The target was a TF-B3 domain-containing protein from Glycine subgen. Soja.

Target sequence: MPPLEQQTCGRPVPRLTTRKYVWTTEVTQSMLGASYPLVLPTSVGPYVHACAQHMTILRKHAPALQWNVIVNGEKYITRPWYQFLVDSDFIHGDEISFYFRSYDKVWEMVIRRQKDWEDTDSD

Starting minibinder sequence: SPSLDELFAEVFRLSNTARQRRLHKRYQQLQAMRAAGPLSEEEQIEAEQEDVETRAILLEMLAELAQ

Modelled complex:
């Protein structure tokens, strides 16, 4: 009667933790050059409302980020955005995709580095 | 609603940027994973969300190309 091995192996992700894709930001050269705010697309608005303008963002292998959304006509993230880019060694062409979990109102970040796609020098 | 294959075909008909090619390669890798065998429930959920992401990016590209 080995029920314990069955409990830990192949654990599926429950539907309540299913994340929903929200948007992707491509890192641009201008973002890396100066402390500009990140302007959020209008489609993000309902999700920002759902989390009361405070984003807790889970990252793989790093502490969660805590970002407040400033609303003034548009929705944007100010100094934390630039600091995050600098601290994380982004380059132009890297992409950051944001997912939202409606269950607990927590965000997940997926970083897609340009180098992971270009494994050869080709012209 | 058009399929992802149809959206890629339309985007590539209009342009051919590095970003488009990277997205297409990512999509092809996902399709290869699906073809290699049945996905676990967790893998299936993640794959469905990657499809949503890919669709959203392609639609954004098409909207930009229409300007």
């Amino acid at each position: 009667m080995p029920p314990l091995e069955q409990q830990t192996c192949g654990r599926p992700v429950p539907r309540l933790t299913t994340r929903k894709y929200v948007w992707t930001t491509e890192v641009t050269q201008s973002m890396l050059g100066a402390s500009y705010p990140l302007v959020l697309p209008t489609s993000v608005g309902p999700y920002v409302h759902a989390c009361a303008q405070h984003m807790t963002i889970l990252r793989k292998h790093a502490p969660a980020l805590q970002w407040n959304v400033i609303v003034n006509g548009e929705k944007y993230i100010t100094r934390p955005w630039y600091q995050f880019l600098v601290d994380s060694d982004f380059i132009h062409g890297d992409e950051i995709s944001f997912y939202f979990r409606s269950y607990d109102k927590v965000w997940e970040m997926v970083i897609r580095r340009q180098k992971d796609w270009e494994d050869t020098d080709s012209d | 609603s058009p399929s992802l294959d149809e959206l890629f075909a339309e985007v590539f008909r209009l342009s051919n940027t590095a970003r488009q090619r990277r997205l297409h390669k990512r999509y092809q890798q996902l399709q290869a994973m699906r073809a290699a065998g049945p996905l676990s429930e967790e893998e299936q959920i993640e794959a469905e969300q990657e499809d949503v992401e890919t669709r959203a990016i392609l639609l954004e590209m098409l909207a930009e190309l229409a300007q």

All structures and outcomes described here were computed predictions, and none was checked by measurement.

Mutant 1 introduced p.Arg26Thr into the starting binder, the first baseline, and the complex was predicted to be far less stable. Binder Arg26, in helix 2, had lain against target Trp117 and Arg112, despite sharing the latter's charge. With threonine, the binder could not be placed reliably. A short, branched side chain probably lacked the reach for this surface.

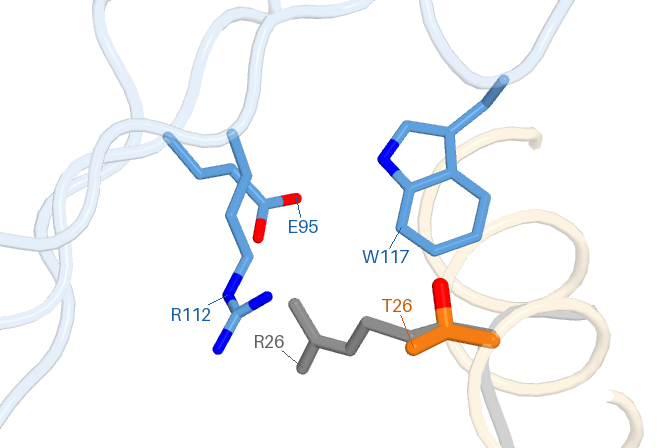
Edit p.Arg26Thr overlaid on the baseline pose, with the old side chain in gray, the new one in orange, and target Glu95, Arg112 and Trp117 in blue. Here and below, any dashes link polar atoms that lie close in one sampled model; the description keeps to bonds found in a majority of the models.

Mutant 2, p.Arg26His, was computed to be strongly unfavorable against the target. No dependable binding mode emerged. Histidine can stack with tryptophan, but its compact ring apparently could not replace an arginine spanning target Arg112 and Trp117.

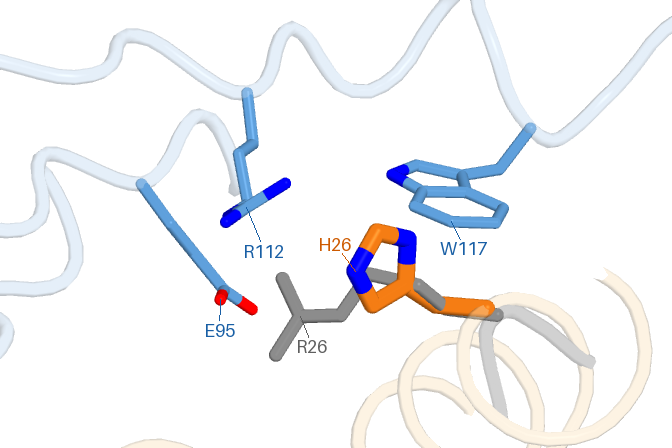
Edit p.Arg26His overlaid on the baseline pose, beside target Glu95, Arg112 and Trp117.

Mutant 3, p.Arg26Gln, had an estimated affinity far below the baseline's. Its position on the target was also uncertain. Glutamine is flexible and polar, so the loss suggested that the contacts with target Arg112 and Trp117 needed arginine's extra length or its flat guanidinium group.

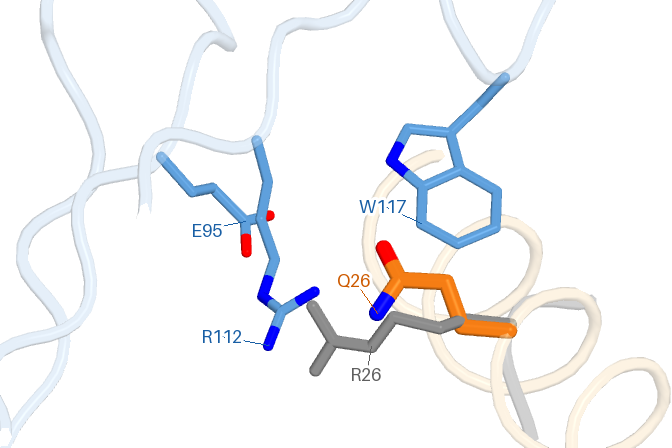
Edit p.Arg26Gln overlaid on the baseline pose, beside target Glu95, Arg112 and Trp117.

Following p.Pro2Met and p.Glu6Ala in mutant 4, the modelled complex was more stable, and this became the baseline. Neither binder position 2, in a loop, nor position 6, in helix 1, touched the target consistently before or after. The contacts did not explain the gain, and neither edit could be credited alone.

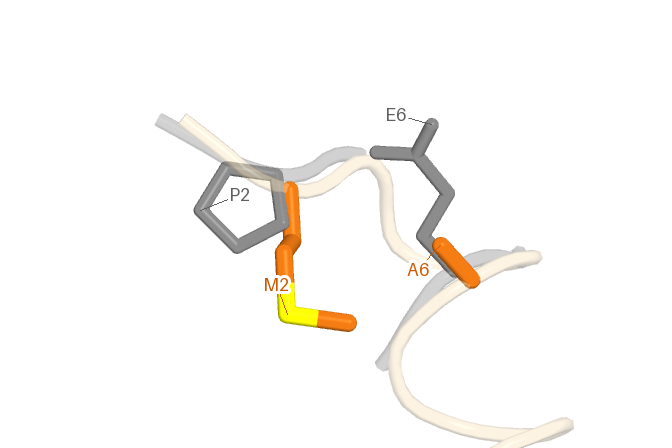
Edits p.Pro2Met and p.Glu6Ala, with no target residue near enough to draw.

Mutant 5 paired p.Arg19Met with p.Gln49Glu, and the prediction was strongly unfavorable. Binder Arg19, in helix 2, had formed a salt bridge with target Glu95, while binder Gln49, in helix 3, had rested against the target's own Arg19 and Tyr99. The mutant had no trustworthy placement. Neutral methionine could not keep the bridge, a plausible cause, although the new charge at position 49 may also have mattered.

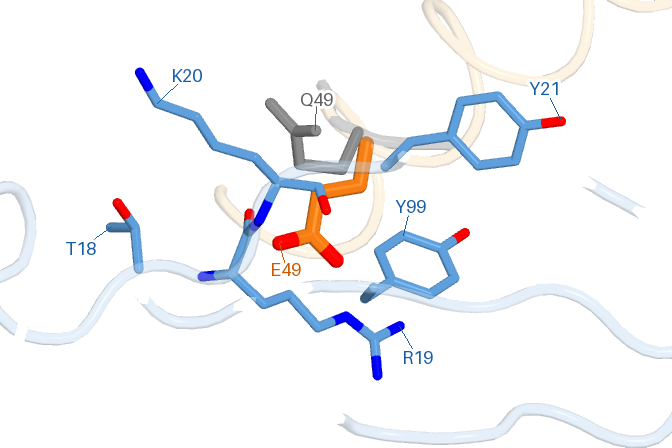
Edit p.Gln49Glu overlaid on the baseline pose, near target Arg19, Tyr21 and Tyr99.

For mutant 6, p.Arg26His with p.Glu53Asn, estimated affinity was far lower than the baseline's. Binder Glu53, in helix 3, had touched target Tyr21, hydrogen-bonded to Ser97 and Tyr99, and formed a salt bridge with Arg112. The shorter, neutral asparagine was unlikely to sustain that network, and the binding mode was unresolved. However, p.Arg26His had already been very damaging alone.

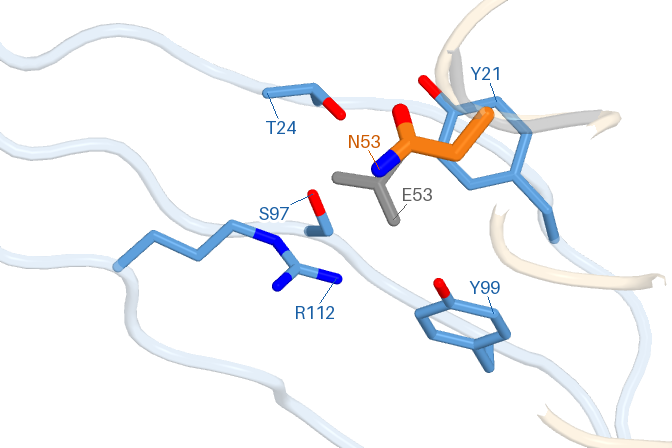
Edit p.Glu53Asn overlaid on the baseline pose, among target Tyr21, Ser97, Tyr99 and Arg112.

After p.Ser15Ala and p.Leu59Glu in mutant 7, the complex was predicted to be more stable, and both edits joined the baseline. Binder position 15, in a loop, and position 59, in helix 3, made no lasting target contact in either form. Any benefit was presumably indirect, perhaps through the binder's own fold.

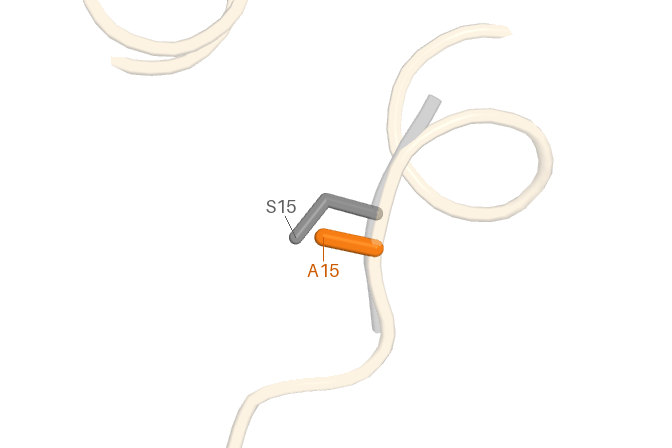
Edit p.Ser15Ala, with no target residue near enough to draw.

Mutant 8, p.Lys25Leu with p.Ala56Tyr, was modelled as strongly unfavorable. In helix 2, binder Lys25 had leaned on target Trp117, whereas leucine found no regular partner. In helix 3, tyrosine kept binder Ala56's contact with target Tyr21 and also reached Trp23. But the binder shifted: its Arg26 and Gln29 left target Trp117, and its Gln49 left target Arg19. The bulky ring may have displaced it, or the loss of lysine may have loosened helix 2.

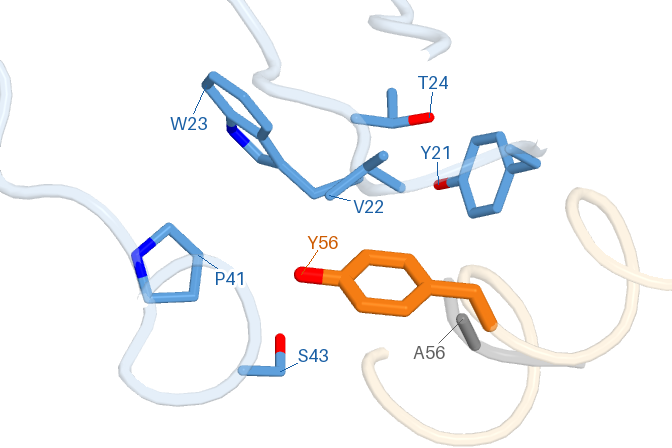
Edit p.Ala56Tyr, with target residues including Tyr21, Trp23 and Thr24.

Mutant 9 carried p.Arg26Asn and p.Glu41Phe, and its predicted affinity fell far below the baseline's. No reliable arrangement was found. Binder Glu41, in helix 3, had had no consistent target partner, so losing binder Arg26's packing against target Arg112 and Trp117 seemed the likelier cause.

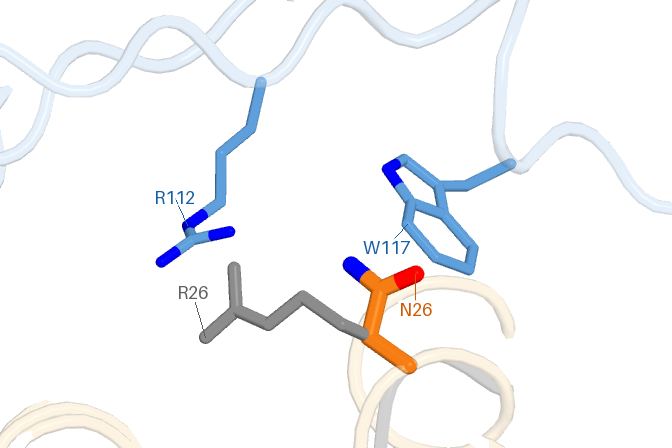
Edit p.Arg26Asn overlaid on the baseline pose, beside target Arg112 and Trp117.

Following p.Arg26Ile and p.Glu42Ser in mutant 10, the computed complex was far less stable. Binder Glu42, in helix 3, had touched target Thr17, but the mutant's geometry was too uncertain to assign contacts. Hydrophobic bulk at position 26 appeared to be no substitute for arginine, though the second edit clouded that reading.

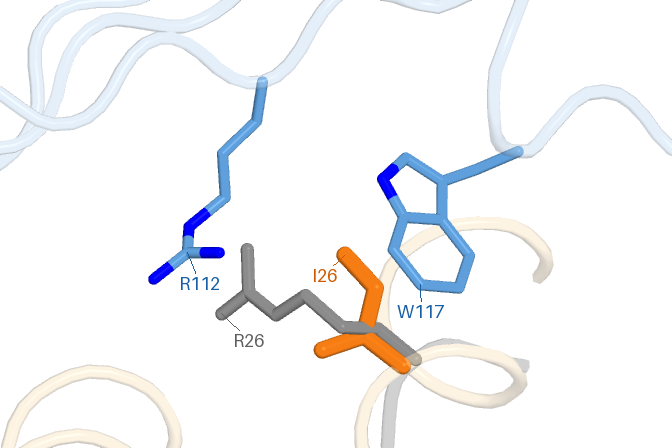
Edit p.Arg26Ile overlaid on the baseline pose, beside target Arg112 and Trp117.

Mutant 11 combined p.Val52Ile and p.Glu53Gln, with a strongly unfavorable prediction. Both original helix 3 residues had sat against target Tyr21, and the mutant could not be positioned with confidence. Glutamine kept glutamate's size but not its charge, which pointed to the salt bridge with target Arg112. Crowding by the larger isoleucine remained possible too.

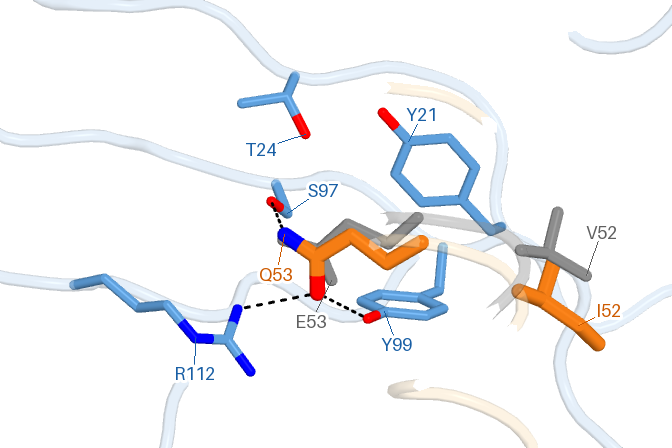
Edits p.Glu53Gln and p.Val52Ile, near target Tyr21, Ser97, Tyr99 and Arg112.

The affinity of mutant 12, p.Arg19Tyr with p.Ala56Asp, was estimated to be far lower than the baseline's. Binder Arg19 had lain against target Glu26 and Glu95, pairing with the latter's charge, and the mutant had no clear binding mode. Tyrosine removed a positive charge from this acidic patch, while aspartate put a negative one where alanine had met target Tyr21. Either could have been costly.

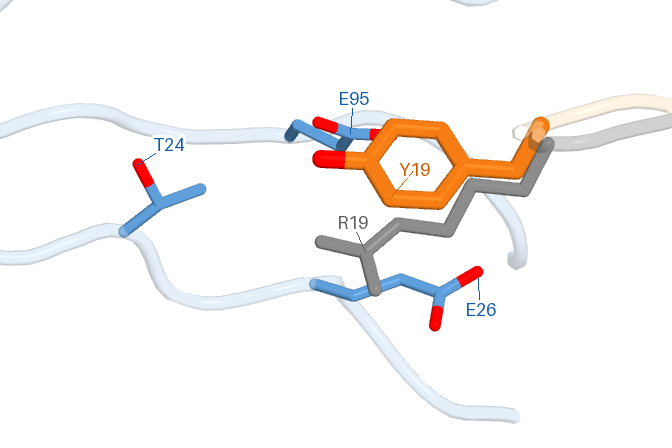
Edit p.Arg19Tyr overlaid on the baseline pose, near target Thr24, Glu26 and Glu95.

With p.Arg22Leu alone, mutant 13 gave a far less stable predicted complex. Binder Arg22, in helix 2, had hydrogen-bonded to the backbone of target Gly93, packed against Gln114 and Trp117, and formed a salt bridge with Glu118. Leucine could supply neither polar interaction, which probably explained why no convincing placement remained.

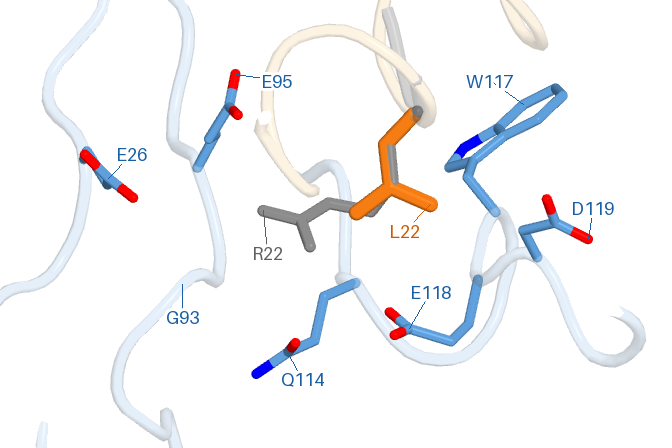
Edit p.Arg22Leu overlaid on the baseline pose, among target Gly93, Gln114, Trp117 and Glu118.

Mutant 14, p.Gln29Lys, was predicted to be favorable and became the baseline. Like the glutamine before it, this helix 2 lysine rested on target Trp117. Its positive charge may have suited the aromatic ring and the acidic target residues that follow it. Elsewhere, binder Gln49 gained hydrogen bonds to the backbone and side chain of target Arg19, giving up its contact with target Lys20 and its bond to the Tyr21 backbone.

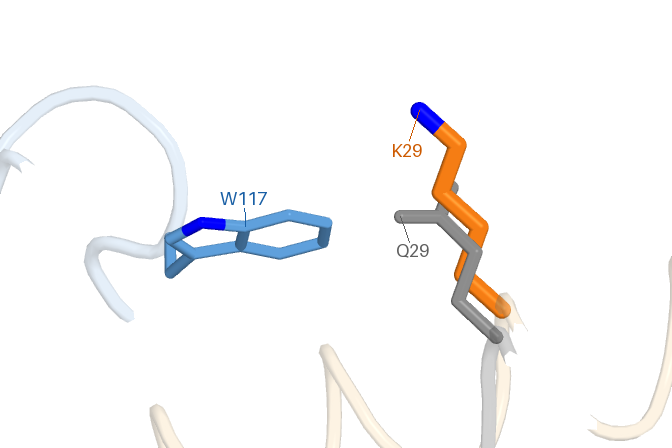
Edit p.Gln29Lys beside target Trp117.

Mutant 15, p.Lys29Met, had an estimated affinity far below that of the new baseline. Methionine still touched target Trp117, suggesting that lysine offered more than packing, probably its charge. Binder Gln49 reverted to its earlier contacts, and binder Arg22 lost its hydrogen bond to the backbone of target Gly93.

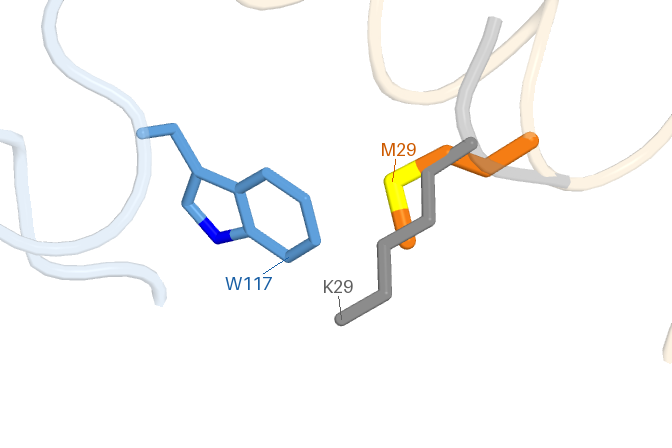
Edit p.Lys29Met beside target Trp117.

Following p.Arg19Ser and p.Glu50Asp in mutant 16, the modelled complex was far less stable. Its arrangement was left in doubt. Binder Glu50, in helix 3, had only grazed target Tyr99 and Arg112, so suspicion fell mainly on serine, which was too short and uncharged to replace the salt bridge with target Glu95.

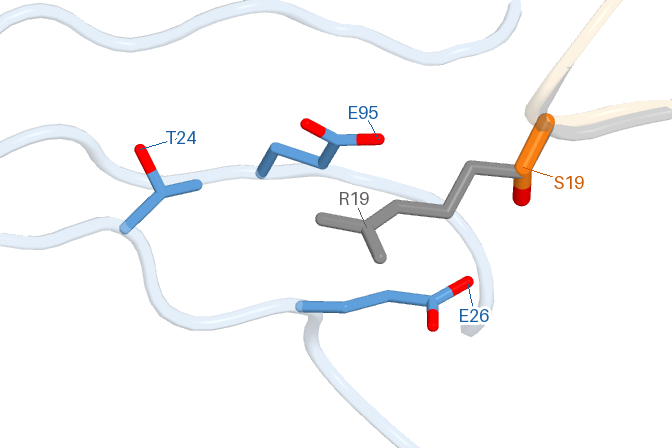
Edit p.Arg19Ser overlaid on the baseline pose, near target Thr24, Glu26 and Glu95.

Mutant 17, p.Lys25Glu with p.Ile45Leu, was computed to be strongly unfavorable. Binder Lys25 had touched target Trp117, hydrogen-bonded to the Glu118 backbone and formed a salt bridge with Asp119. Glutamate kept only the Trp117 contact and was probably repelled by the acidic neighbors. In helix 3, binder Ile45 had packed against target Leu16 and Thr17, whereas leucine merely brushed Thr18. Binder Gln49 also lost its hydrogen bonds to target Arg19.

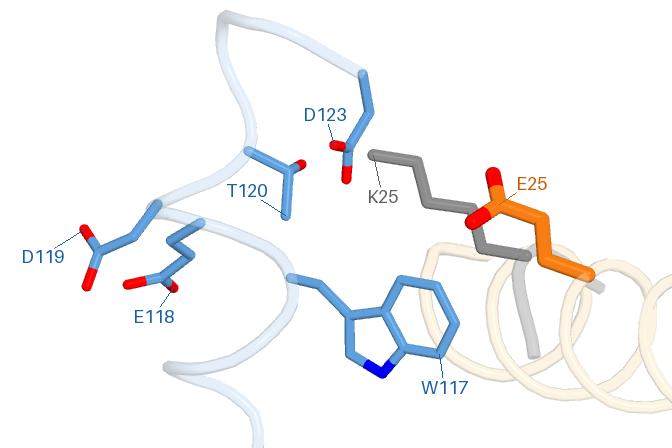
Edit p.Lys25Glu, near target Trp117, Glu118 and Asp119.

Mutant 18 carried p.Lys25Gly and p.Val52Phe, and its estimated affinity was lower than the baseline's. Glycine hardly reached target Trp117 and lost lysine's links to Glu118 and Asp119, while phenylalanine kept valine's contact with target Tyr21. The drop was milder than in mutant 17, perhaps because removing the charge cost less than reversing it, but the accompanying edits differed.

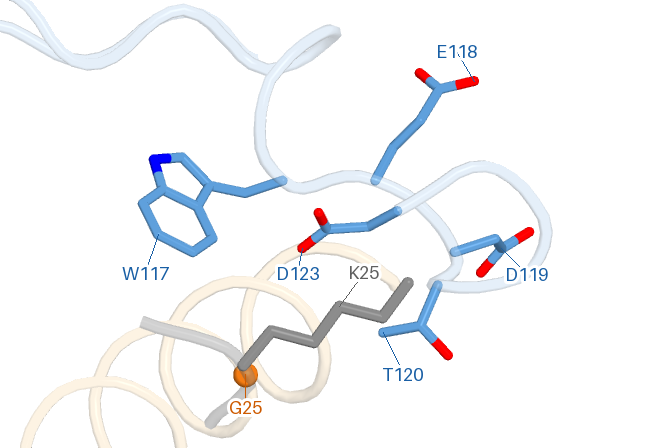
Edit p.Lys25Gly, near target Trp117, Glu118 and Asp119.

After p.Lys29Asp in mutant 19, the predicted complex was far less stable. The short, acidic side chain lost lysine's contact with target Trp117. Binder Arg22 gained a salt bridge with target Glu95, and binder Gln49 traded its bonds to target Arg19 for one to the Tyr21 backbone. Taken with glutamine and methionine, aspartate suggested that position 29 benefited from both reach and positive charge.

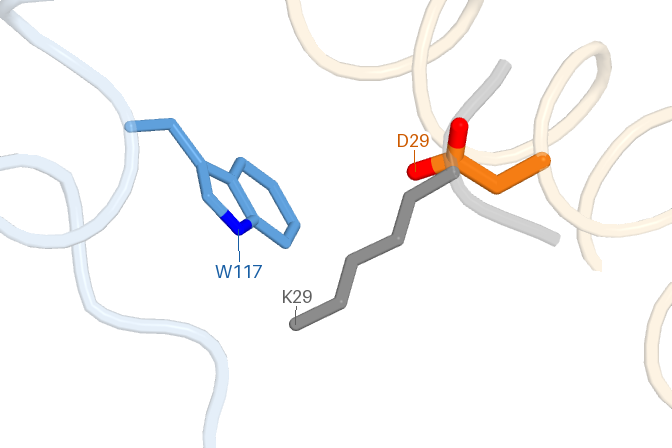
Edit p.Lys29Asp beside target Trp117.

The best design overall was mutant 14, carrying p.Pro2Met, p.Glu6Ala, p.Ser15Ala, p.Gln29Lys and p.Leu59Glu. It was predicted to be far better than the start, and its interface was modelled with confidence.

Final sequence: SMSLDALFAEVFRLANTARQRRLHKRYQKLQAMRAAGPLSEEEQIEAEQEDVETRAILEEMLAELAQ

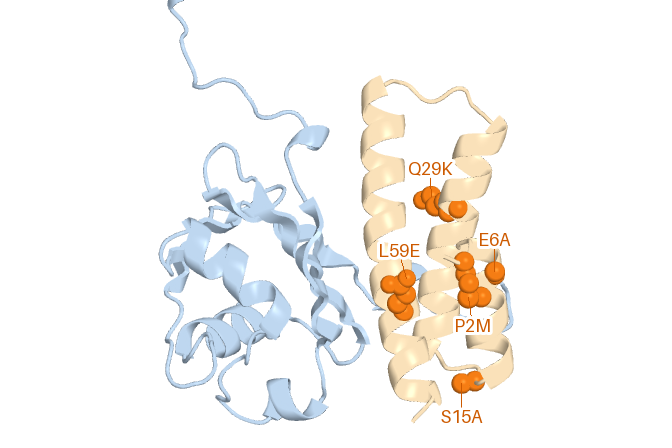
The whole final complex, with the target in pale blue, the binder in pale orange, and side chains that differ from the start as orange spheres.

The predictions favored a binder with long, positively charged side chains along helix 2. Binder Arg19 paired with target Glu95, binder Arg21 and Lys25 paired with target Asp119, and binder Arg22, Lys25, Arg26 and Lys29 gathered around target Trp117. Single edits supported arginine at positions 22 and 26 and lysine at 29, whereas the evidence for positions 19 and 25 came from paired edits, and position 21 was untested.

On helix 3, where every edit had a companion, the predictions favored keeping the existing contacts. These were Glu53 for target Ser97, Tyr99 and Arg112, Gln49 for hydrogen bonds around target Arg19, and Ile45 for target Leu16 and Thr17. The small, nonpolar Val52 and Ala56 covered target Tyr21, and the untested Ile57 met target Thr24. The models argued against shortening, neutralizing or reversing the basic residues of helix 2, even Arg26 beside the like-charged target Arg112. More tentatively, they argued against neutralizing binder Glu53 or putting bulk or negative charge at position 56.